# Fitting a minibinder to a DUF86 domain-containing protein

The surface to be covered is a stretch of helices and adjoining loops on a DUF86 domain-containing protein from Betaproteobacteria. It mixes aromatic and aliphatic side chains with charged ones, most of them acidic. The binder is a helical miniprotein of 63 residues. Every structure and binding outcome here is predicted by computation, and none comes from an experiment.

Target sequence: MSNAKRCMHERPPILYLQDILEAGEAIQCYVADIDFDTFRSERLRQSAVIREFEIIGEAAGKLPQSLTSQFPDIAWREIKDFRNLLIHAYFGVDLLIVWNTIHDELPALLNAVRALLGKNDSREGSQN

Starting binder: MSPDERRRIVRQIALYVIMRRRRYGLSETEVRELAREIARRRGDLPDEVVDEVVDAVDEYFNR

Each round mutates the reference, meaning the best design so far. Mutations are always in the binder, and residues numbered above 63 belong to the target.

## The middle of helix 1

Round 1. What is the expected effect of Q12->W on binding?

Result: It is expected to enhance binding greatly. The starting binder has no reliable placement on the target, whereas W12 settles against target F82, L85, L86, V93, D94 and I97. The broad indole ring probably anchors helix 1 by covering this largely hydrophobic patch. The variant becomes the reference.

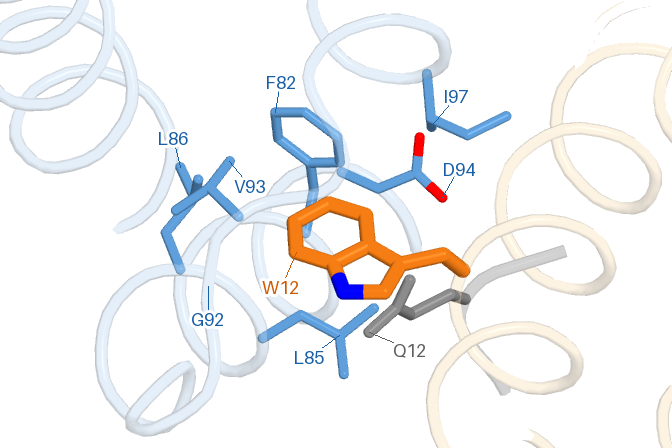
Q12->W beside target F82, L85, L86, V93 and I97, with the old side chain gray, the new one orange and target residues blue. These views use one predicted model apiece and draw its polar contacts as dashes; the text follows the consensus of the predictions, so the two can differ.

Round 2. Could L15->I + I38->V boost binding?

Result: Yes, a boost is predicted, and both mutations are carried forward. Binder position 15 keeps its contacts with target E78, F82 and L85 but leaves D81. On helix 2, V38 only grazes target I97, where I38 rests firmly. Binder R63 also comes near the like-charged target R77. These contacts do not explain the gain.

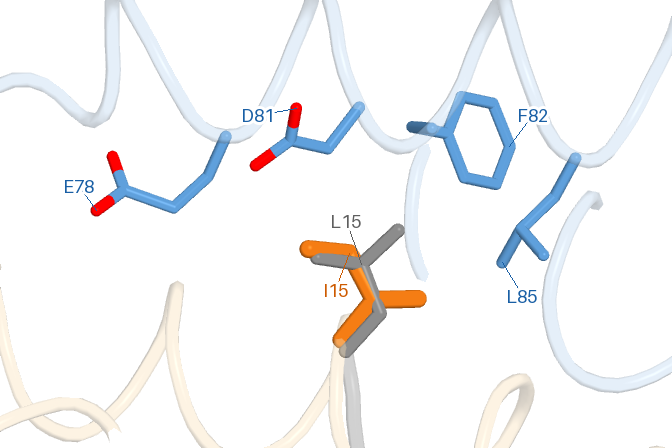
L15->I with target E78, D81, F82 and L85.

## Along helix 1 and across to helix 3

Round 3. Does the I18->R + R23->Y variant show enhanced affinity over the reference?

Result: No, predicted affinity is greatly diminished, and the variant cannot be placed with confidence. In the reference, binder I18 touches target E78, while R23 forms a salt bridge with E105, hydrogen-bonds to the D104 backbone and lies against A108. Tyrosine cannot supply that charge pairing, although either mutation could be responsible.

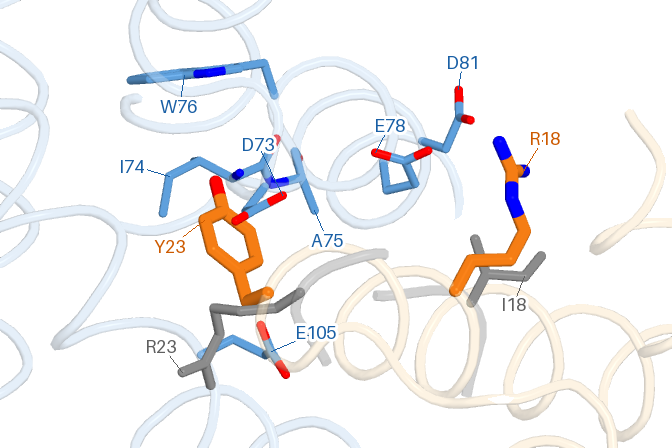
I18->R + R23->Y overlaid on the earlier design's pose, near target D73, E78, D81 and E105.

Round 4. Would R8->N + W12->V count as an affinity-maturing change?

Result: No, it sharply erodes modelled affinity. Binder N8 only brushes target F91, against which R8 packs. V12 retains target L85 and I97 but loses F82, L86, V93 and D94, while binder M19 gains contact with F82. Valine plausibly leaves too much of the hydrophobic patch uncovered, though the pair does not isolate its effect.

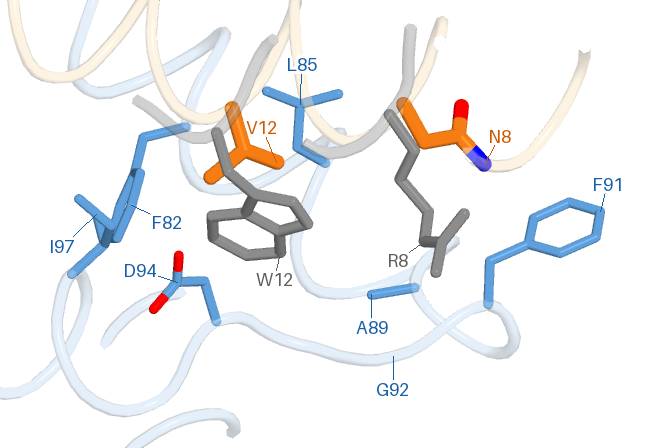
R8->N + W12->V with target F82, L85, F91 and I97.

Round 5. How is R8->V + R11->I expected to affect binding?

Result: It is expected to diminish binding severely, and no dependable pose emerges. Binder R8 and R11 lie against target F91 and L85, respectively, in the reference. Hydrophobic replacements might seem to suit those partners, but these beta-branched residues have less reach and favor helices less than arginine does, which may matter here.

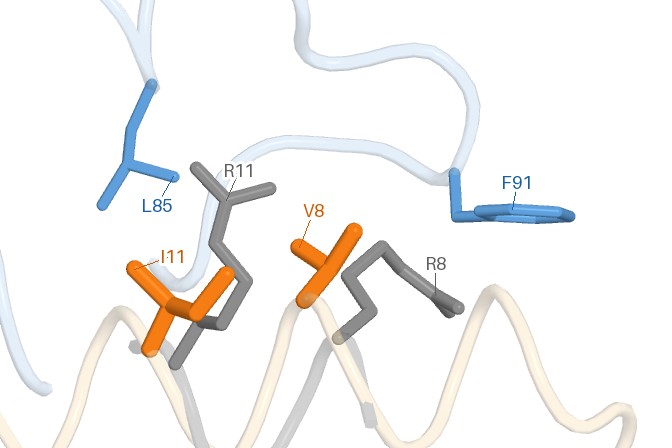
R8->V + R11->I with target L85 and F91.

Round 6. Could W12->D + R23->K strengthen the binder's hold?

Result: No, binding is predicted to fall steeply, leaving the placement uncertain. Aspartate would put a negative charge where W12 covers hydrophobic residues, next to the acidic target D94. Lysine keeps the charge of R23 but may not reproduce its bonds to target D104 and E105. Both mutations could contribute.

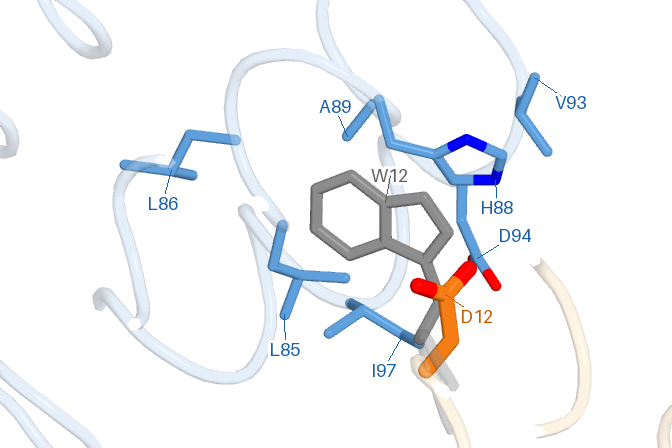
W12->D with target L85, L86, V93, D94 and I97.

Round 7. Does R23->Y + Y60->E give higher affinity than the reference?

Result: No, computed affinity is far lower, with no trustworthy pose. The pair removes the arginine that bridges to target E105 and the helix 3 tyrosine that touches and hydrogen-bonds to target E78. A glutamate facing E78 would probably add repulsion as well.

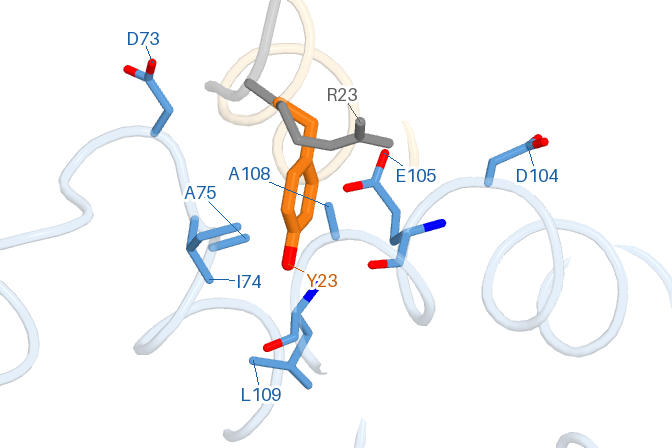
R23->Y overlaid on the earlier design's pose, near target D73, D104, E105 and A108.

Round 8. Would M19->R + R20->N mature affinity?

Result: No, it is predicted to erode affinity heavily, and the binder finds no convincing position. In the reference, M19 nestles among target A75, E78, T101 and E105, while R20 hydrogen-bonds to the D104 backbone and forms a salt bridge with E105. Moving the arginine back one position preserves net charge, so the exact placement of charge and packing seems to matter.

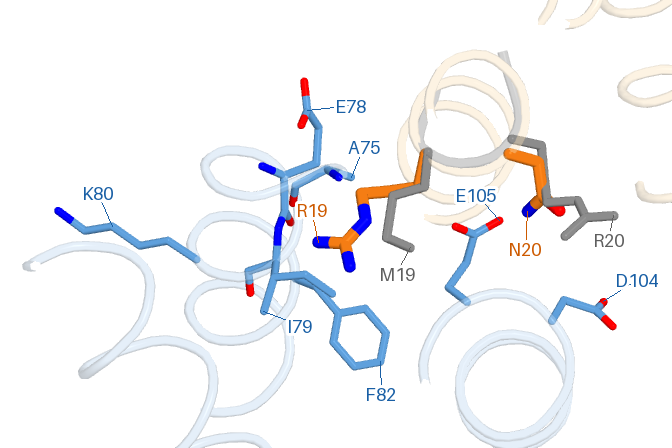
M19->R + R20->N overlaid on the earlier design's pose, near target A75, E78, F82, D104 and E105.

Round 9. What should R20->K + R22->H do to binding?

Result: It is expected to weaken binding greatly, and no reliable complex is modelled. Binder R20 pairs with target E105 in the reference, while R22 pairs with E78 and touches D73 and A75. Lysine offers fewer hydrogen-bonding options than arginine, and histidine is shorter and mostly neutral, so both attachments may suffer.

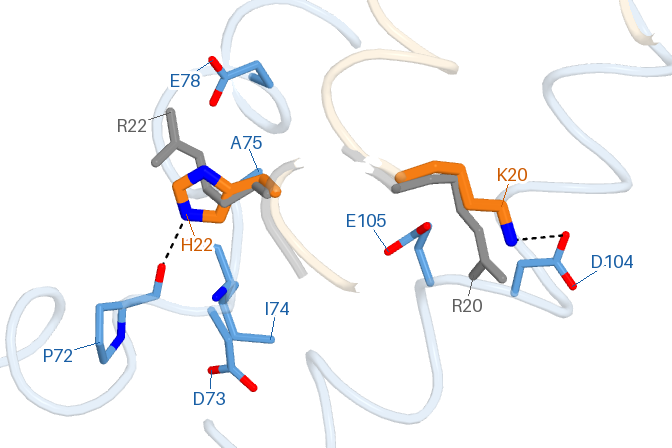
R20->K + R22->H with target D73, A75, E78, D104 and E105.

## Around target E78, F82 and L85

Round 10. Could W12->Y + Y60->R tighten binding?

Result: No, a large reduction is predicted. Of the target patch under W12, tyrosine keeps only L85. Binder R60 forms salt bridges with target E78 and D81 and a backbone hydrogen bond with R77, but also sits near the positive charge of R77. Binder I15 gains D81, while R22 loses its bridge to E78. The new contacts apparently cannot offset the losses.

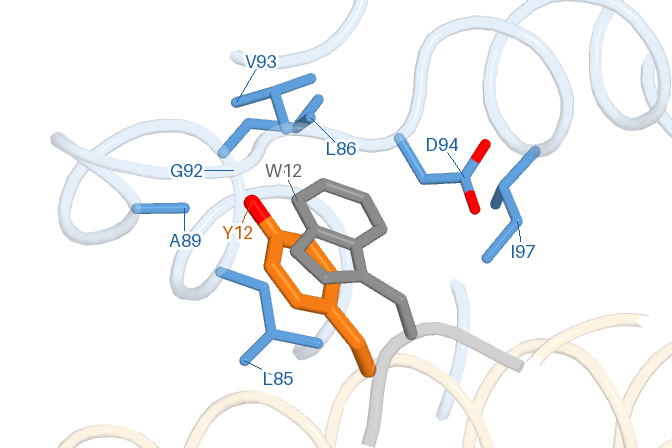
W12->Y with target L85, L86, V93, D94 and I97.

Round 11. Does the I18->K variant surpass the reference in affinity?

Result: No, predicted affinity is comparable, and the reference stays. Lysine rests against target E78 as isoleucine does, without forming a salt bridge. Binder Y60 loses its packing and hydrogen bond with E78, while R63 is no longer close to target R77. Lost contact and relieved repulsion may roughly cancel.

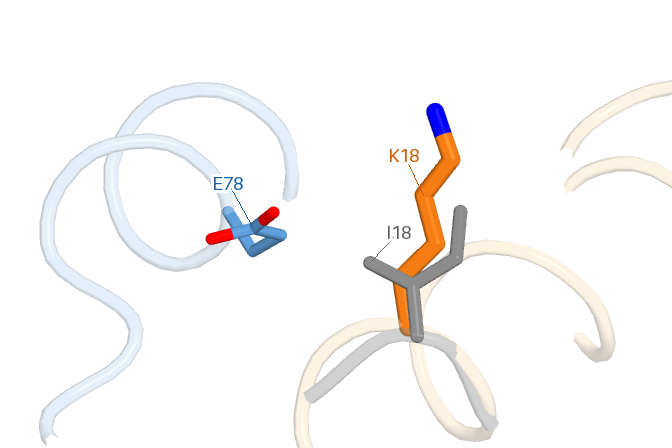
I18->K with target E78.

Round 12. Would W12->L + Y60->R be considered affinity-maturing?

Result: No, it erodes computed affinity. Leucine holds target F82, L85, D94 and I97 but misses L86 and V93, and binder R60 makes the same mixed contacts as in round 10. Binder I15 gains target D81, and M19 trades A75 for I79 and F82. The loss is milder than in round 10, which differs only at position 12, suggesting that leucine suits this patch better than tyrosine.

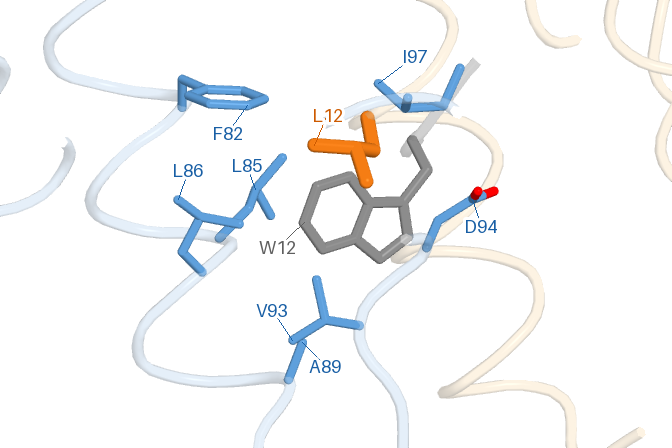
W12->L with target F82, L85, L86, V93, D94 and I97.

Round 13. What effect is expected from W12->Y alone?

Result: It is expected to diminish binding greatly. Tyrosine touches the same target residues as tryptophan, while binder I15 adds D81 and M19 adds I79 and F82, so the contacts do not account for the drop. Perhaps the smaller ring fills the patch less well, or its hydroxyl is costly to bury.

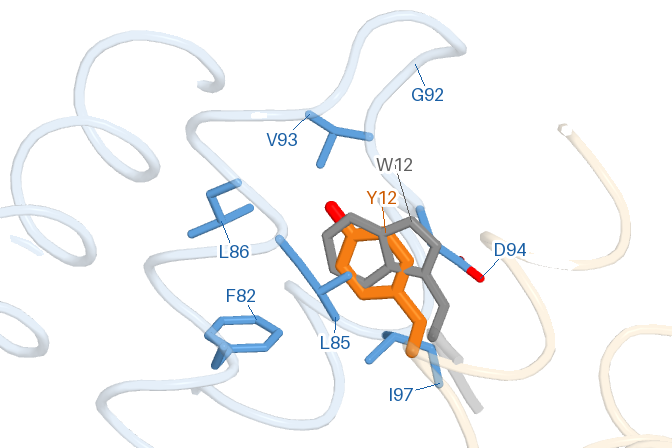
W12->Y with target F82, L85, L86, G92, V93, D94 and I97.

## Helices 1 and 2 against the target from F91 onward

Round 14. Could R8->N + R41->Q boost binding?

Result: Yes, stronger binding is predicted, and this becomes the reference. On helix 2, Q41 exchanges the arginine's contact with target L96 for a hydrogen bond to N100, a natural pairing of amides. Binder N8 keeps contact with target F91, D4 joins it there, and Y16 reaches D104. Neither mutation can take sole credit, but R8->N being acceptable here points to W12->V as the main liability in round 4.

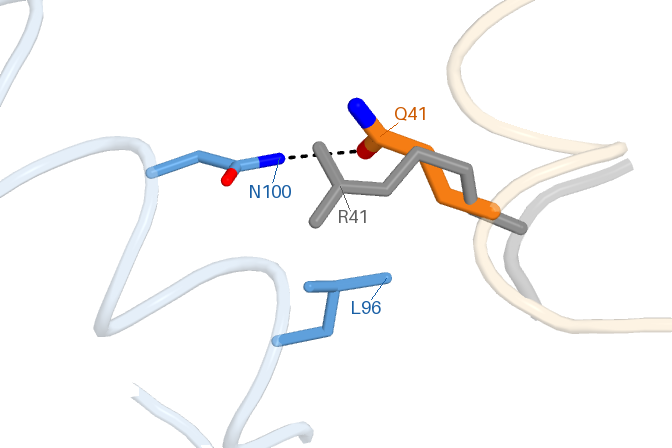
R41->Q with target L96 and N100.

Round 15. Does R42->H + D44->G show enhanced affinity over the reference?

Result: Yes, modelled affinity is enhanced, and both mutations are kept. Binder H42 replaces a salt bridge to target D94 with a hydrogen bond and fits against D94, L96 and I97. Its compact ring may suit this border between polar and hydrophobic surface. Binder position 44 has no persistent target contact before or after, though glycine could help its loop turn.

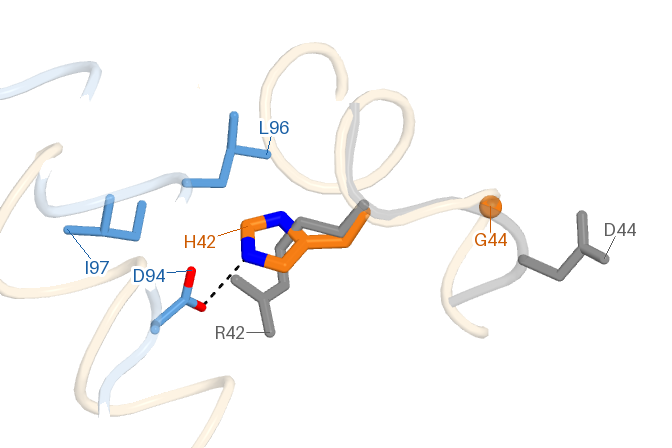
R42->H + D44->G with target D94, L96 and I97.

Round 16. Would W12->Y + R23->L mature affinity?

Result: No, predicted affinity erodes drastically, and the pose becomes uncertain. Tyrosine again replaces the indole on the hydrophobic patch, a change already costly alone. Binder R23 now touches target D73 and A108 and bridges to E105, a charge pairing that leucine cannot provide. The reference stands.

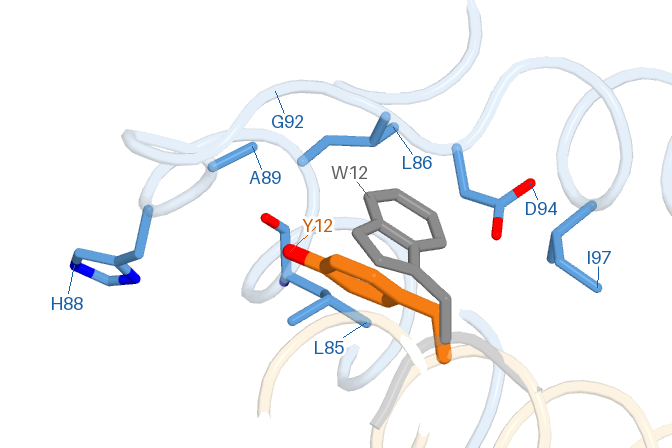
W12->Y overlaid on the earlier design's pose, near target L85, L86, D94 and I97.

## The whole interface

The best design is that of round 15, carrying R8->N + Q12->W + L15->I + I38->V + R41->Q + R42->H + D44->G. It is predicted to bind far better than the starting binder, with a confidently modelled interface.

Final binder: MSPDERRNIVRWIAIYVIMRRRRYGLSETEVRELAREVARQHGGLPDEVVDEVVDAVDEYFNR

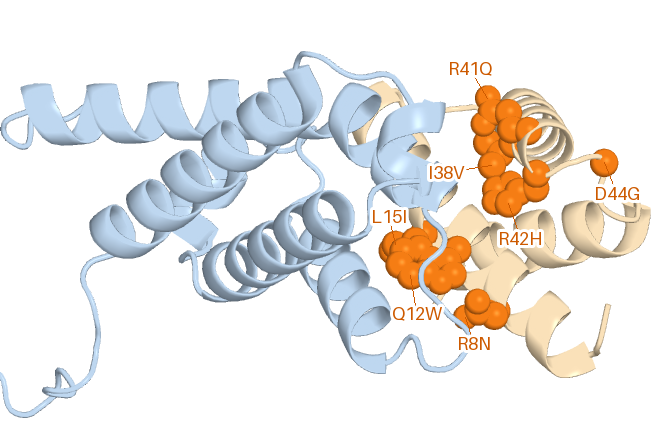
The final complex, with the target pale blue, the binder pale orange and side chains that differ from the start as orange spheres.

Above all, the predictions favor tryptophan at binder position 12, covering target F82, L85, L86, V93 and I97, with I15 alongside. Every replacement tried there, alone or paired, fares worse, even when it touches the same residues.

Farther along helix 1, they favor keeping M19 for packing and arginines at 20, 22 and 23 for the acidic surface around target E78, D104 and E105, although this evidence comes from paired mutations. At the edges, the preferred combinations use neutral polar side chains: N8 by target F91 and G92, Q41 at N100 and H42 at D94. Binder position 18 accepts isoleucine or lysine.

The predictions argue against shrinking or charging the position 12 anchor, disturbing the arginine cluster, placing beta-branched residues at both 8 and 11, or relying on new salt bridges from position 60 to make up for lost hydrophobic fit.